Side-chain changes in a minibinder against ribosomal protein uL11m

The target is the large ribosomal subunit protein uL11m from Pezizomycotina.

Target sequence: MARNVLSKDQFVKLIVGAGQASPSPPVGPALGSKGVKSMDFCKEFNARTAHINTGVPIPARVTVRPDRSFSFELRTPTTTYLLLNAANVEPRKNRLRGAMNPGHDVCGKISLKHVYEIAKLKQTETRLSGLSLEGLCKSVMSQAKSIGIQVVP

Starting binder sequence: MSEEEKQEILYVVEDMIDDIVYFYNETEDEEYVVNVAKLMIKYNPEFEDEVKKALQEAVDNPEMYEEKIIEVFKKVLE

Predicted structure:
């Protein structure tokens, strides 16, 4: 008999589209290798993301315990996704391709109001709740520049 | 550098790594994703050291990610 023992918590980092979790890759292999029934994760993930537009990429941080139970924490979408969405740049297979020369090409525009809304959303995450809104806004603006999104007043 | 500024940089770095994962999941185009990631790093030197550190930590702890994603991270570090 194989001795497949978890001696401590295992961690898995996934990005899954809201409402779109299924036992196919990347979810099935990532969780199945740790003894988790991937369908149980998918059912719970899809239930917890049912209020979010389908396909919005949601970071999931999964903890697998030695007894093969699991829990997971959902985060807000990446700042790059939020910026592209605010700028009305539709997601595509090559969504970063529109800024092939970052710093020279502008692929979209957003307002300072959008920057504040994104920073406020990010501040709701426990790990970021201690950061100032001003500091988060600066970080959001730096990320906008890196992907060719112009911030206008 | 203040502790708040360091944490702000780490937040951006974590977002960038999540973007690499997401973009690979959407395209399954390793070469394209590696090239885009390298350009993002080159044009944003304020994040470079921390992004490379985080990618190396992921390569050193490969069980947290799919094997294909780890291969992408390795190539971004080349």

All structures and binding effects here are model predictions, and experiments might show otherwise.

With V12→I and Y22→V applied to the binder's first helix, predicted binding is greatly reduced. Residue 12 only grazes target S139 in either form. Valine 22 keeps the tyrosine's contact with target P57 and adds I15 and T78, but binder loop residues M64 and Y65 let go of target K13. Losing the large aromatic ring may be the cost, though the two changes are not separated.

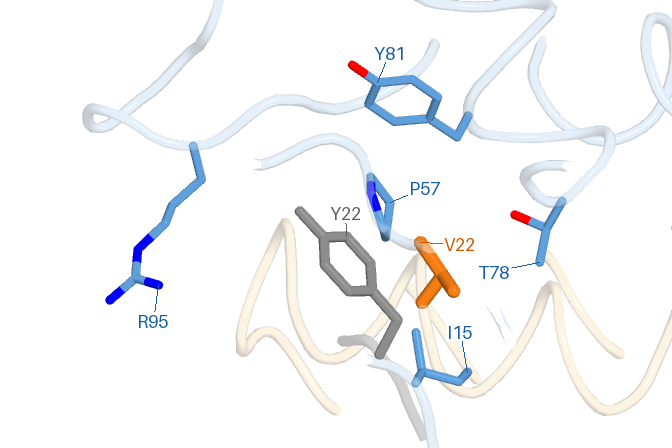
Y22→V near target I15, P57 and T78, with the old side chain gray, the new one orange and target residues blue. Each close-up shows one of several predicted models, with close polar atoms joined by dashes; the text follows the consensus of the predictions, so the two can differ.

F23→L with Y65→F leaves the starting design a stronger binder, as modelled. In the first helix, F23 hardly reaches target L96, whereas the more flexible leucine settles against target T80, which may be the gain. Loop residue 65 lies against target K13 with or without its hydroxyl. This variant becomes the parent, the design to which further changes are made.

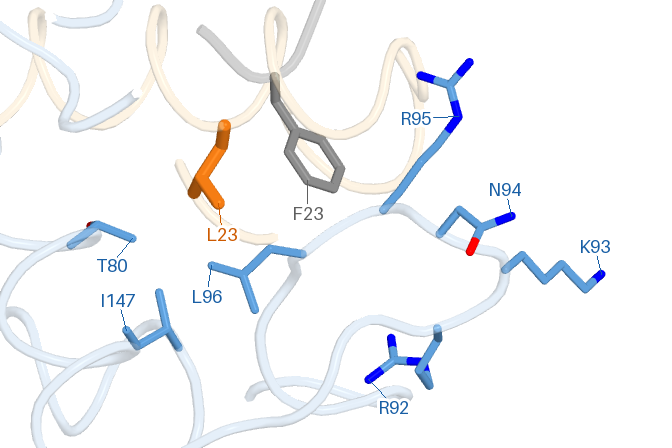
F23→L beside target T80, L96 and I147.

In the E14→D, Y22→F variant, predicted recognition of the target is intact. The shorter acid in the first helix retains salt bridges to target R75 and R127 and adds R61. Phenylalanine covers target P57, T78, T80 and Y81 just as the parent's tyrosine does, suggesting that the ring supplies the packing. The parent is kept.

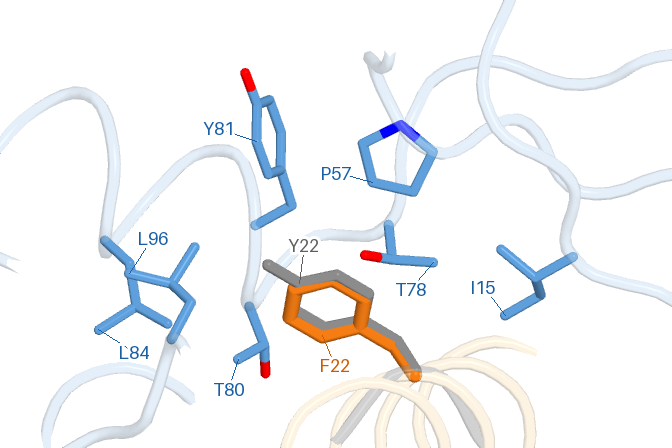
Y22→F among target P57, T78, T80 and Y81.

For L39→P with E63→K, computed binding goes down sharply. L39, in the second helix, rests on target P102, G103 and S146; proline retains only P102, and the binder shifts on the target. The backbone of loop residue K63 gains a hydrogen bond to target K34. Proline lacks the amide hydrogen a helix needs, making it the likelier cause.

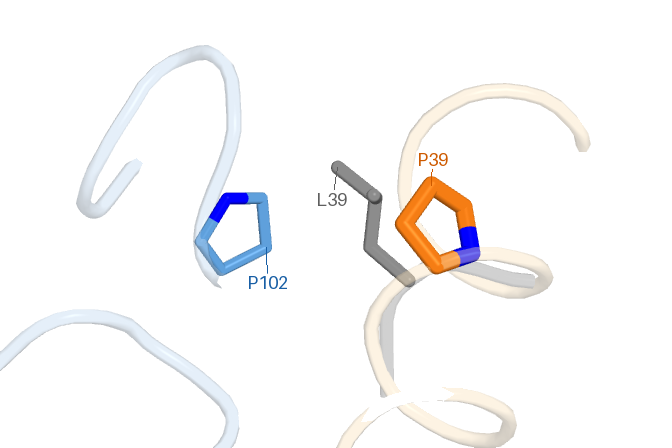
L39→P near target P102, with the old binder laid onto the new pose.

With L39→I and E66→D applied, binding is expected to be maintained. Isoleucine still meets target P102 and S146, though not G103, and loop residue 66 packs more closely against target P26. Binder Y32 and V36 lose target P102 while other contacts form, so gains and losses may cancel. Neither change is carried forward.

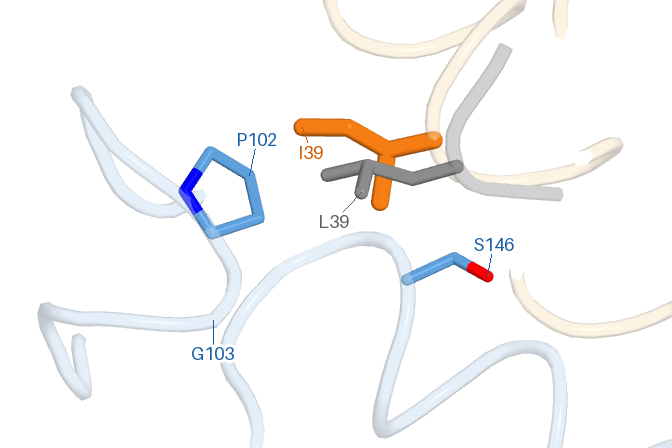
L39→I beside target P102, G103 and S146.

Q7→E with E66→G leaves a binder predicted to be about as good as the parent, which stays. Residue 7, in the first helix, only brushes target L131 as amide or acid, and glycine gives up a faint contact with target P26. Neither original side chain seems to contribute much.

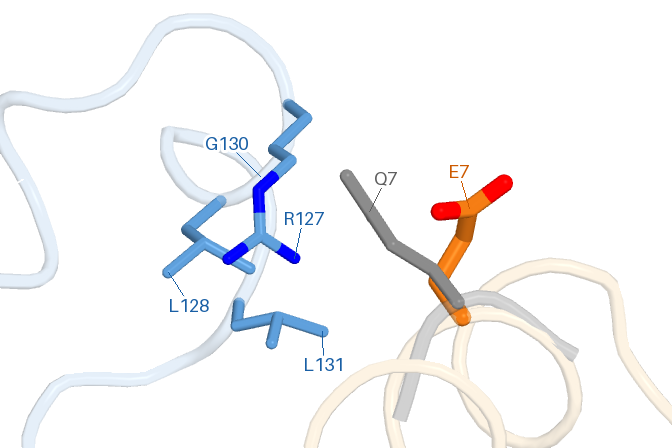
Q7→E near target R127, L128 and L131.

In the D18→E, E66→P variant, modelled recognition is essentially unchanged. D18, in the first helix, lies on target P59 and pairs with R61; the longer glutamate also reaches R75. Proline 66 meets target L14 and P26. Binder L39 and M64 lose some packing, perhaps offsetting these additions, and the parent stands.

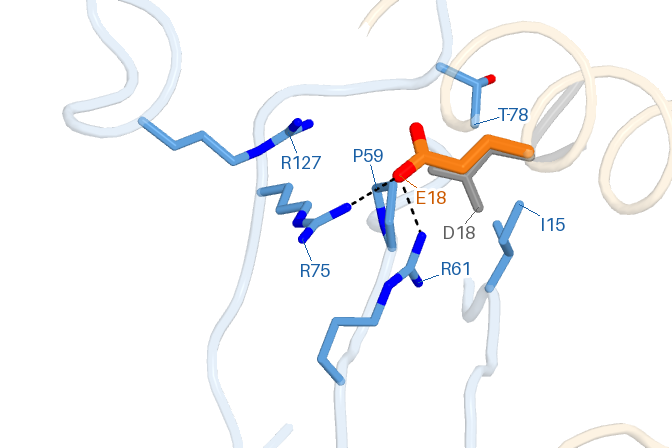
D18→E beside target P59, R61 and R75.

For D19→H with E63→Q, predicted binding goes down. From the first helix, D19 hydrogen-bonds to the backbone of target T79 and T80, and also to the T80 side chain and Q143. Histidine bonds to target T80 and S146 but loses those backbone bonds, for which a small carboxylate is well suited. That loss plausibly outweighs the new bond from the Q63 backbone to target K34.

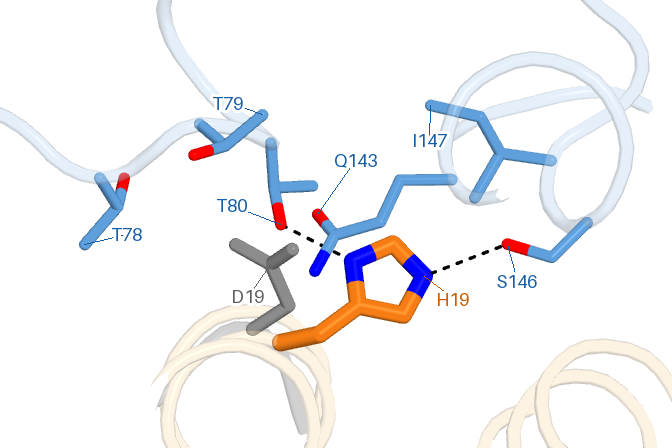
D19→H among target T79, T80, Q143 and S146.

With E26→L and L39→F applied, computed binding is reduced. Leucine 26, late in the first helix, trades a backbone hydrogen bond to target R95 for packing against P91 and L96, and its binder neighbours T27 and E28 lose contacts with target R97 and R95. Phenylalanine 39 touches the same residues as leucine did, so the disturbance around position 26 is the more visible candidate.

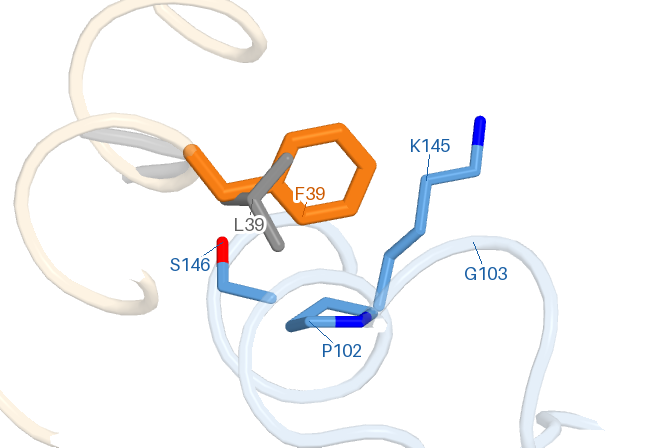
L39→F beside target P102, G103 and S146.

Q7→S with D19→H leaves a weaker binder in the prediction. Serine 7 remains at the fringe of target L131. Histidine 19 bonds to target T80 and leans on I147, but again forfeits the bonds to the T79 and T80 backbone. The same result with a different companion strengthens the case against histidine.

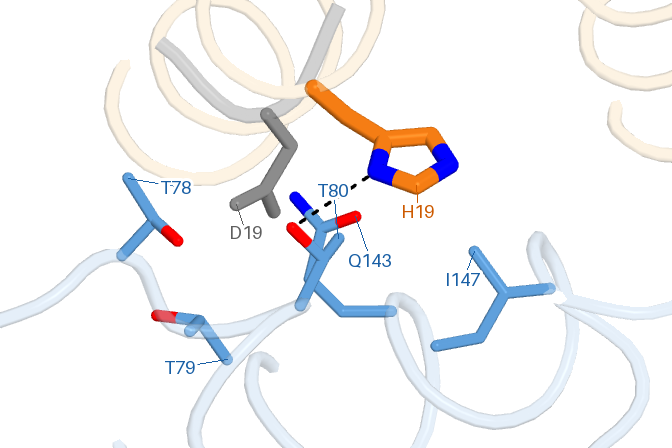
D19→H near target T79, T80 and I147.

In the D18→E, V36→R variant, predicted recognition is far poorer. Glutamate 18 adds target R75, as it did earlier without harm. V36, in the second helix, sits against target P102 and S146; arginine bonds to the backbone of A99 and S146 but leaves P102, as does binder Y32. A long, charged side chain probably fits badly where a compact nonpolar one sat.

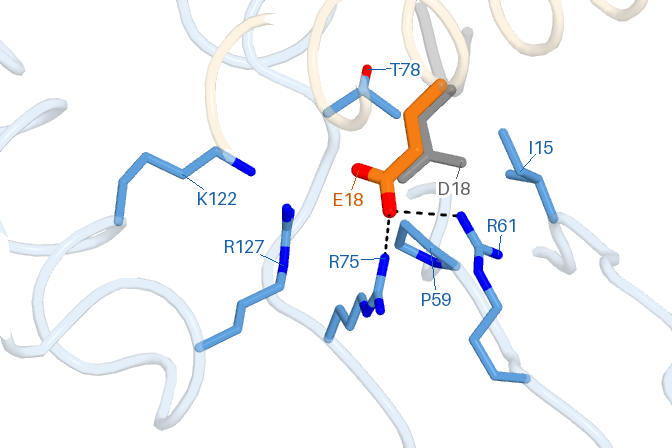
D18→E near target P59, R61 and R75.

For E8→D with Y22→F, modelled binding goes down. Either acid at position 8, in the first helix, only skims target L131, and phenylalanine again keeps the tyrosine's partners. Binder D19 loses its packing against target T79, but the contacts offer no clear explanation.

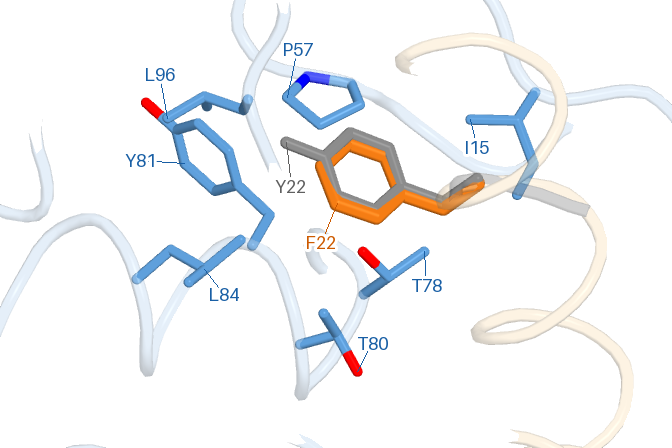
Y22→F beside target P57, T78, T80 and Y81.

With V36→L and L39→K applied, binding is predicted to hold steady. Leucine 36 keeps target P102 and exchanges S146 for I147, consistent with a preference for nonpolar side chains there. Lysine 39 replaces packing with hydrogen bonds to target N101 and the P102 backbone, apparently an even trade. The parent is retained.

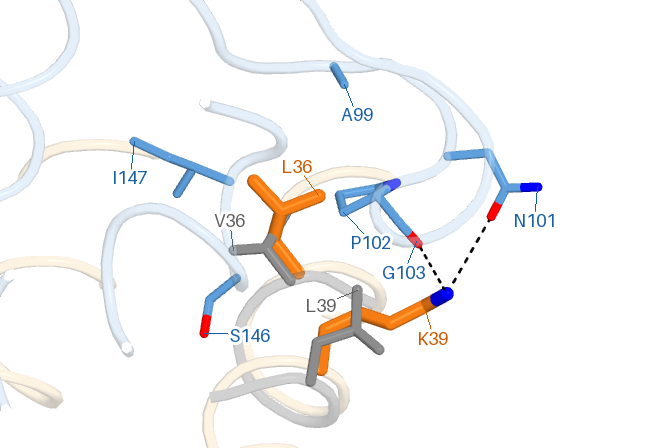
V36→L and L39→K near target N101, P102, S146 and I147.

D19→S with Y22→W leaves an about equally good binder, as computed, and is not adopted. Serine holds only target T80, while the broad indole loses target T78 but spreads onto I15, L84 and L96. Tryptophan may compensate for the missing aspartate bonds, or a small serine may simply fit where histidine does not.

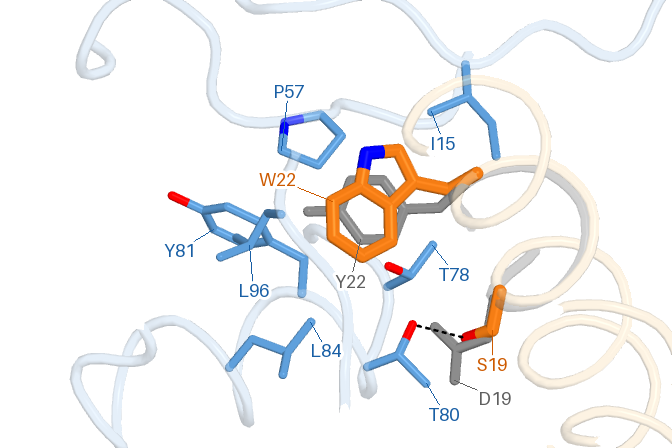
Y22→W and D19→S among target I15, P57, T80, Y81, L84 and L96.

In the D19→H, T27→D variant, recognition is expected to be poorer. Histidine retains only target T80. At the end of the first helix, T27 has a backbone hydrogen bond to target R95 and lies against R97; aspartate loses both and just brushes K93. The binder shifts, and its Y22 loses target T78 and T80. Both changes may contribute.

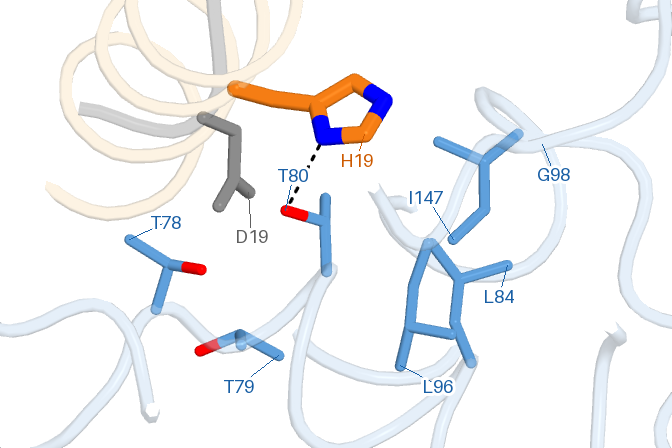
D19→H beside target T78, T79 and T80.

For Q7→M with N25→Q, both in the first helix, predicted binding goes up. Where Q7 made only glancing contacts, methionine lays a flexible nonpolar chain against target L128 and L131. Glutamine 25, a methylene longer than asparagine, reaches a hydrogen bond to the backbone of target I15. Binder E26 also engages target L96. Either change could account for the gain, and both pass into the new parent.

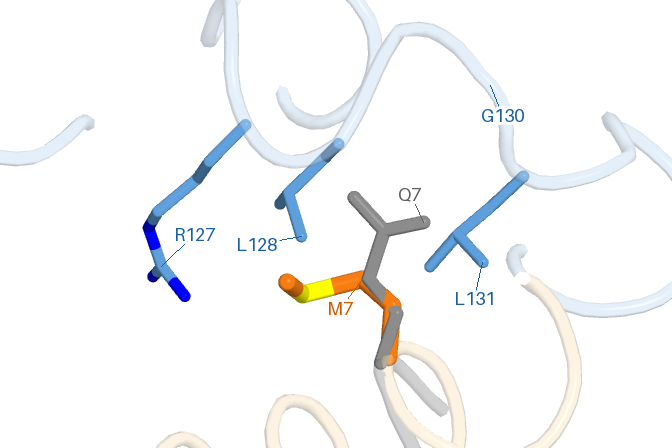
Q7→M beside target R127, L128 and L131.

With E8→M and D18→E applied to this parent, modelled binding is maintained. Methionine 8 turns a faint contact into packing against target L131 and G135, and glutamate 18 again adds target R75. Binder M7 loses target L128, however, so the extra contacts may merely replace others. Neither change is kept.

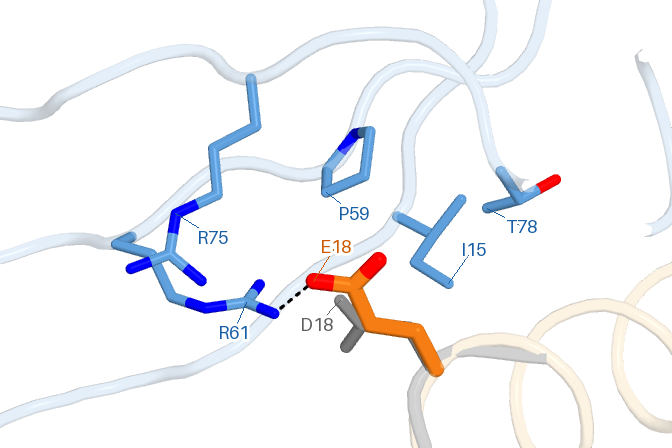
D18→E among target P59, R61 and R75.

Y11→F with I17→Q, both in the first helix, leaves predicted binding about level. Phenylalanine keeps the ring's place on target L128, L131 and L136 and adds S139. Glutamine 17 bonds to target K13, where isoleucine had no lasting contact. Binder M7 again slips off target L128, and the parent remains.

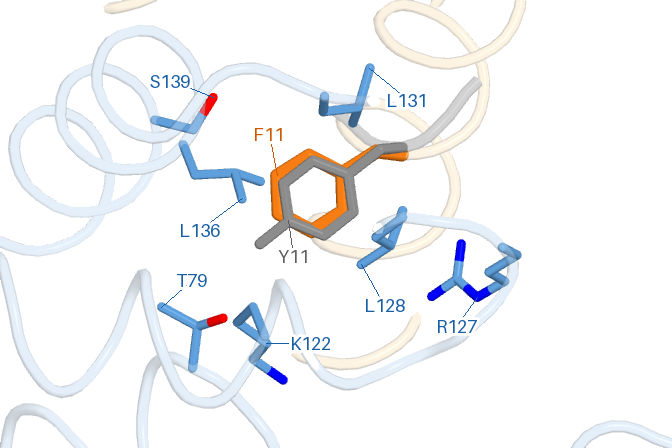
Y11→F among target L128, L131, L136 and S139.

In the Y11→F, D18→E variant, computed recognition is poorer. Phenylalanine holds the same target leucines, and glutamate adds target R75. Binder M7 loses target L128, but it also does so in the two preceding variants, where each change is tolerated. The contacts do not explain why this pairing fares worse.

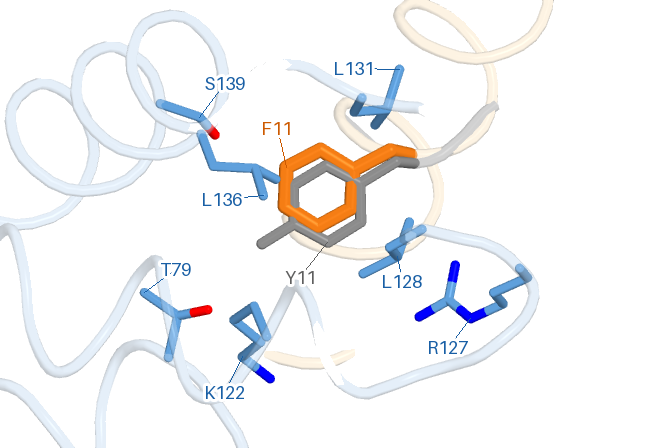
Y11→F beside target L128, L131 and L136.

The best design carries Q7→M, F23→L, N25→Q and Y65→F. It is predicted to bind far better than the starting design, and its interface is modelled with confidence.

Final binder sequence: MSEEEKMEILYVVEDMIDDIVYLYQETEDEEYVVNVAKLMIKYNPEFEDEVKKALQEAVDNPEMFEEKIIEVFKKVLE

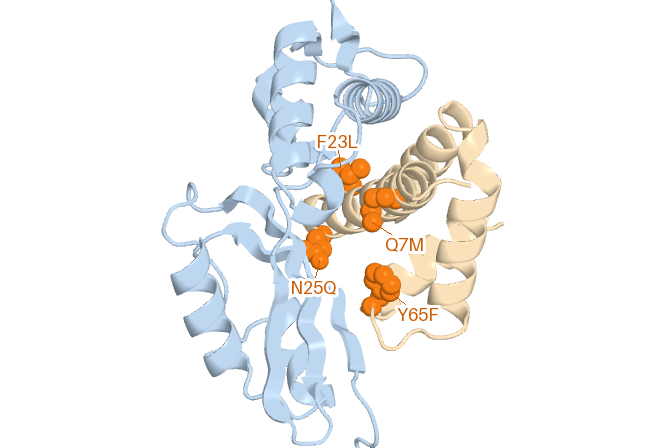
The final complex, with the target pale blue, the binder pale orange and side chains that differ from the start as orange spheres.

The predictions favor a first helix that combines nonpolar packing with well-placed acids. Binder M7 and Y11 cover the target's leucine patch of L128, L131 and L136. An aromatic ring at binder position 22 lies across target P57, T80 and Y81, with binder L23 alongside on T80. Acids at binder positions 14 and 18 pair with target R127 and R61, binder D19 bonds to the backbone of target T79 and T80, and binder Q25 reaches the backbone of target I15.

In the second helix, binder Y32, a nonpolar residue at 36 and the more permissive position 39 gather around target P102, while binder loop residues M64 and F65 hold target K13. The predictions most consistently disfavor histidine at binder position 19, and the largest losses accompany valine at 22, arginine at 36 and proline at 39, although each comes with a second change. Extra contacts alone are not enough: lengthening binder D18 adds a salt bridge every time, yet no variant carrying that change is predicted to bind better.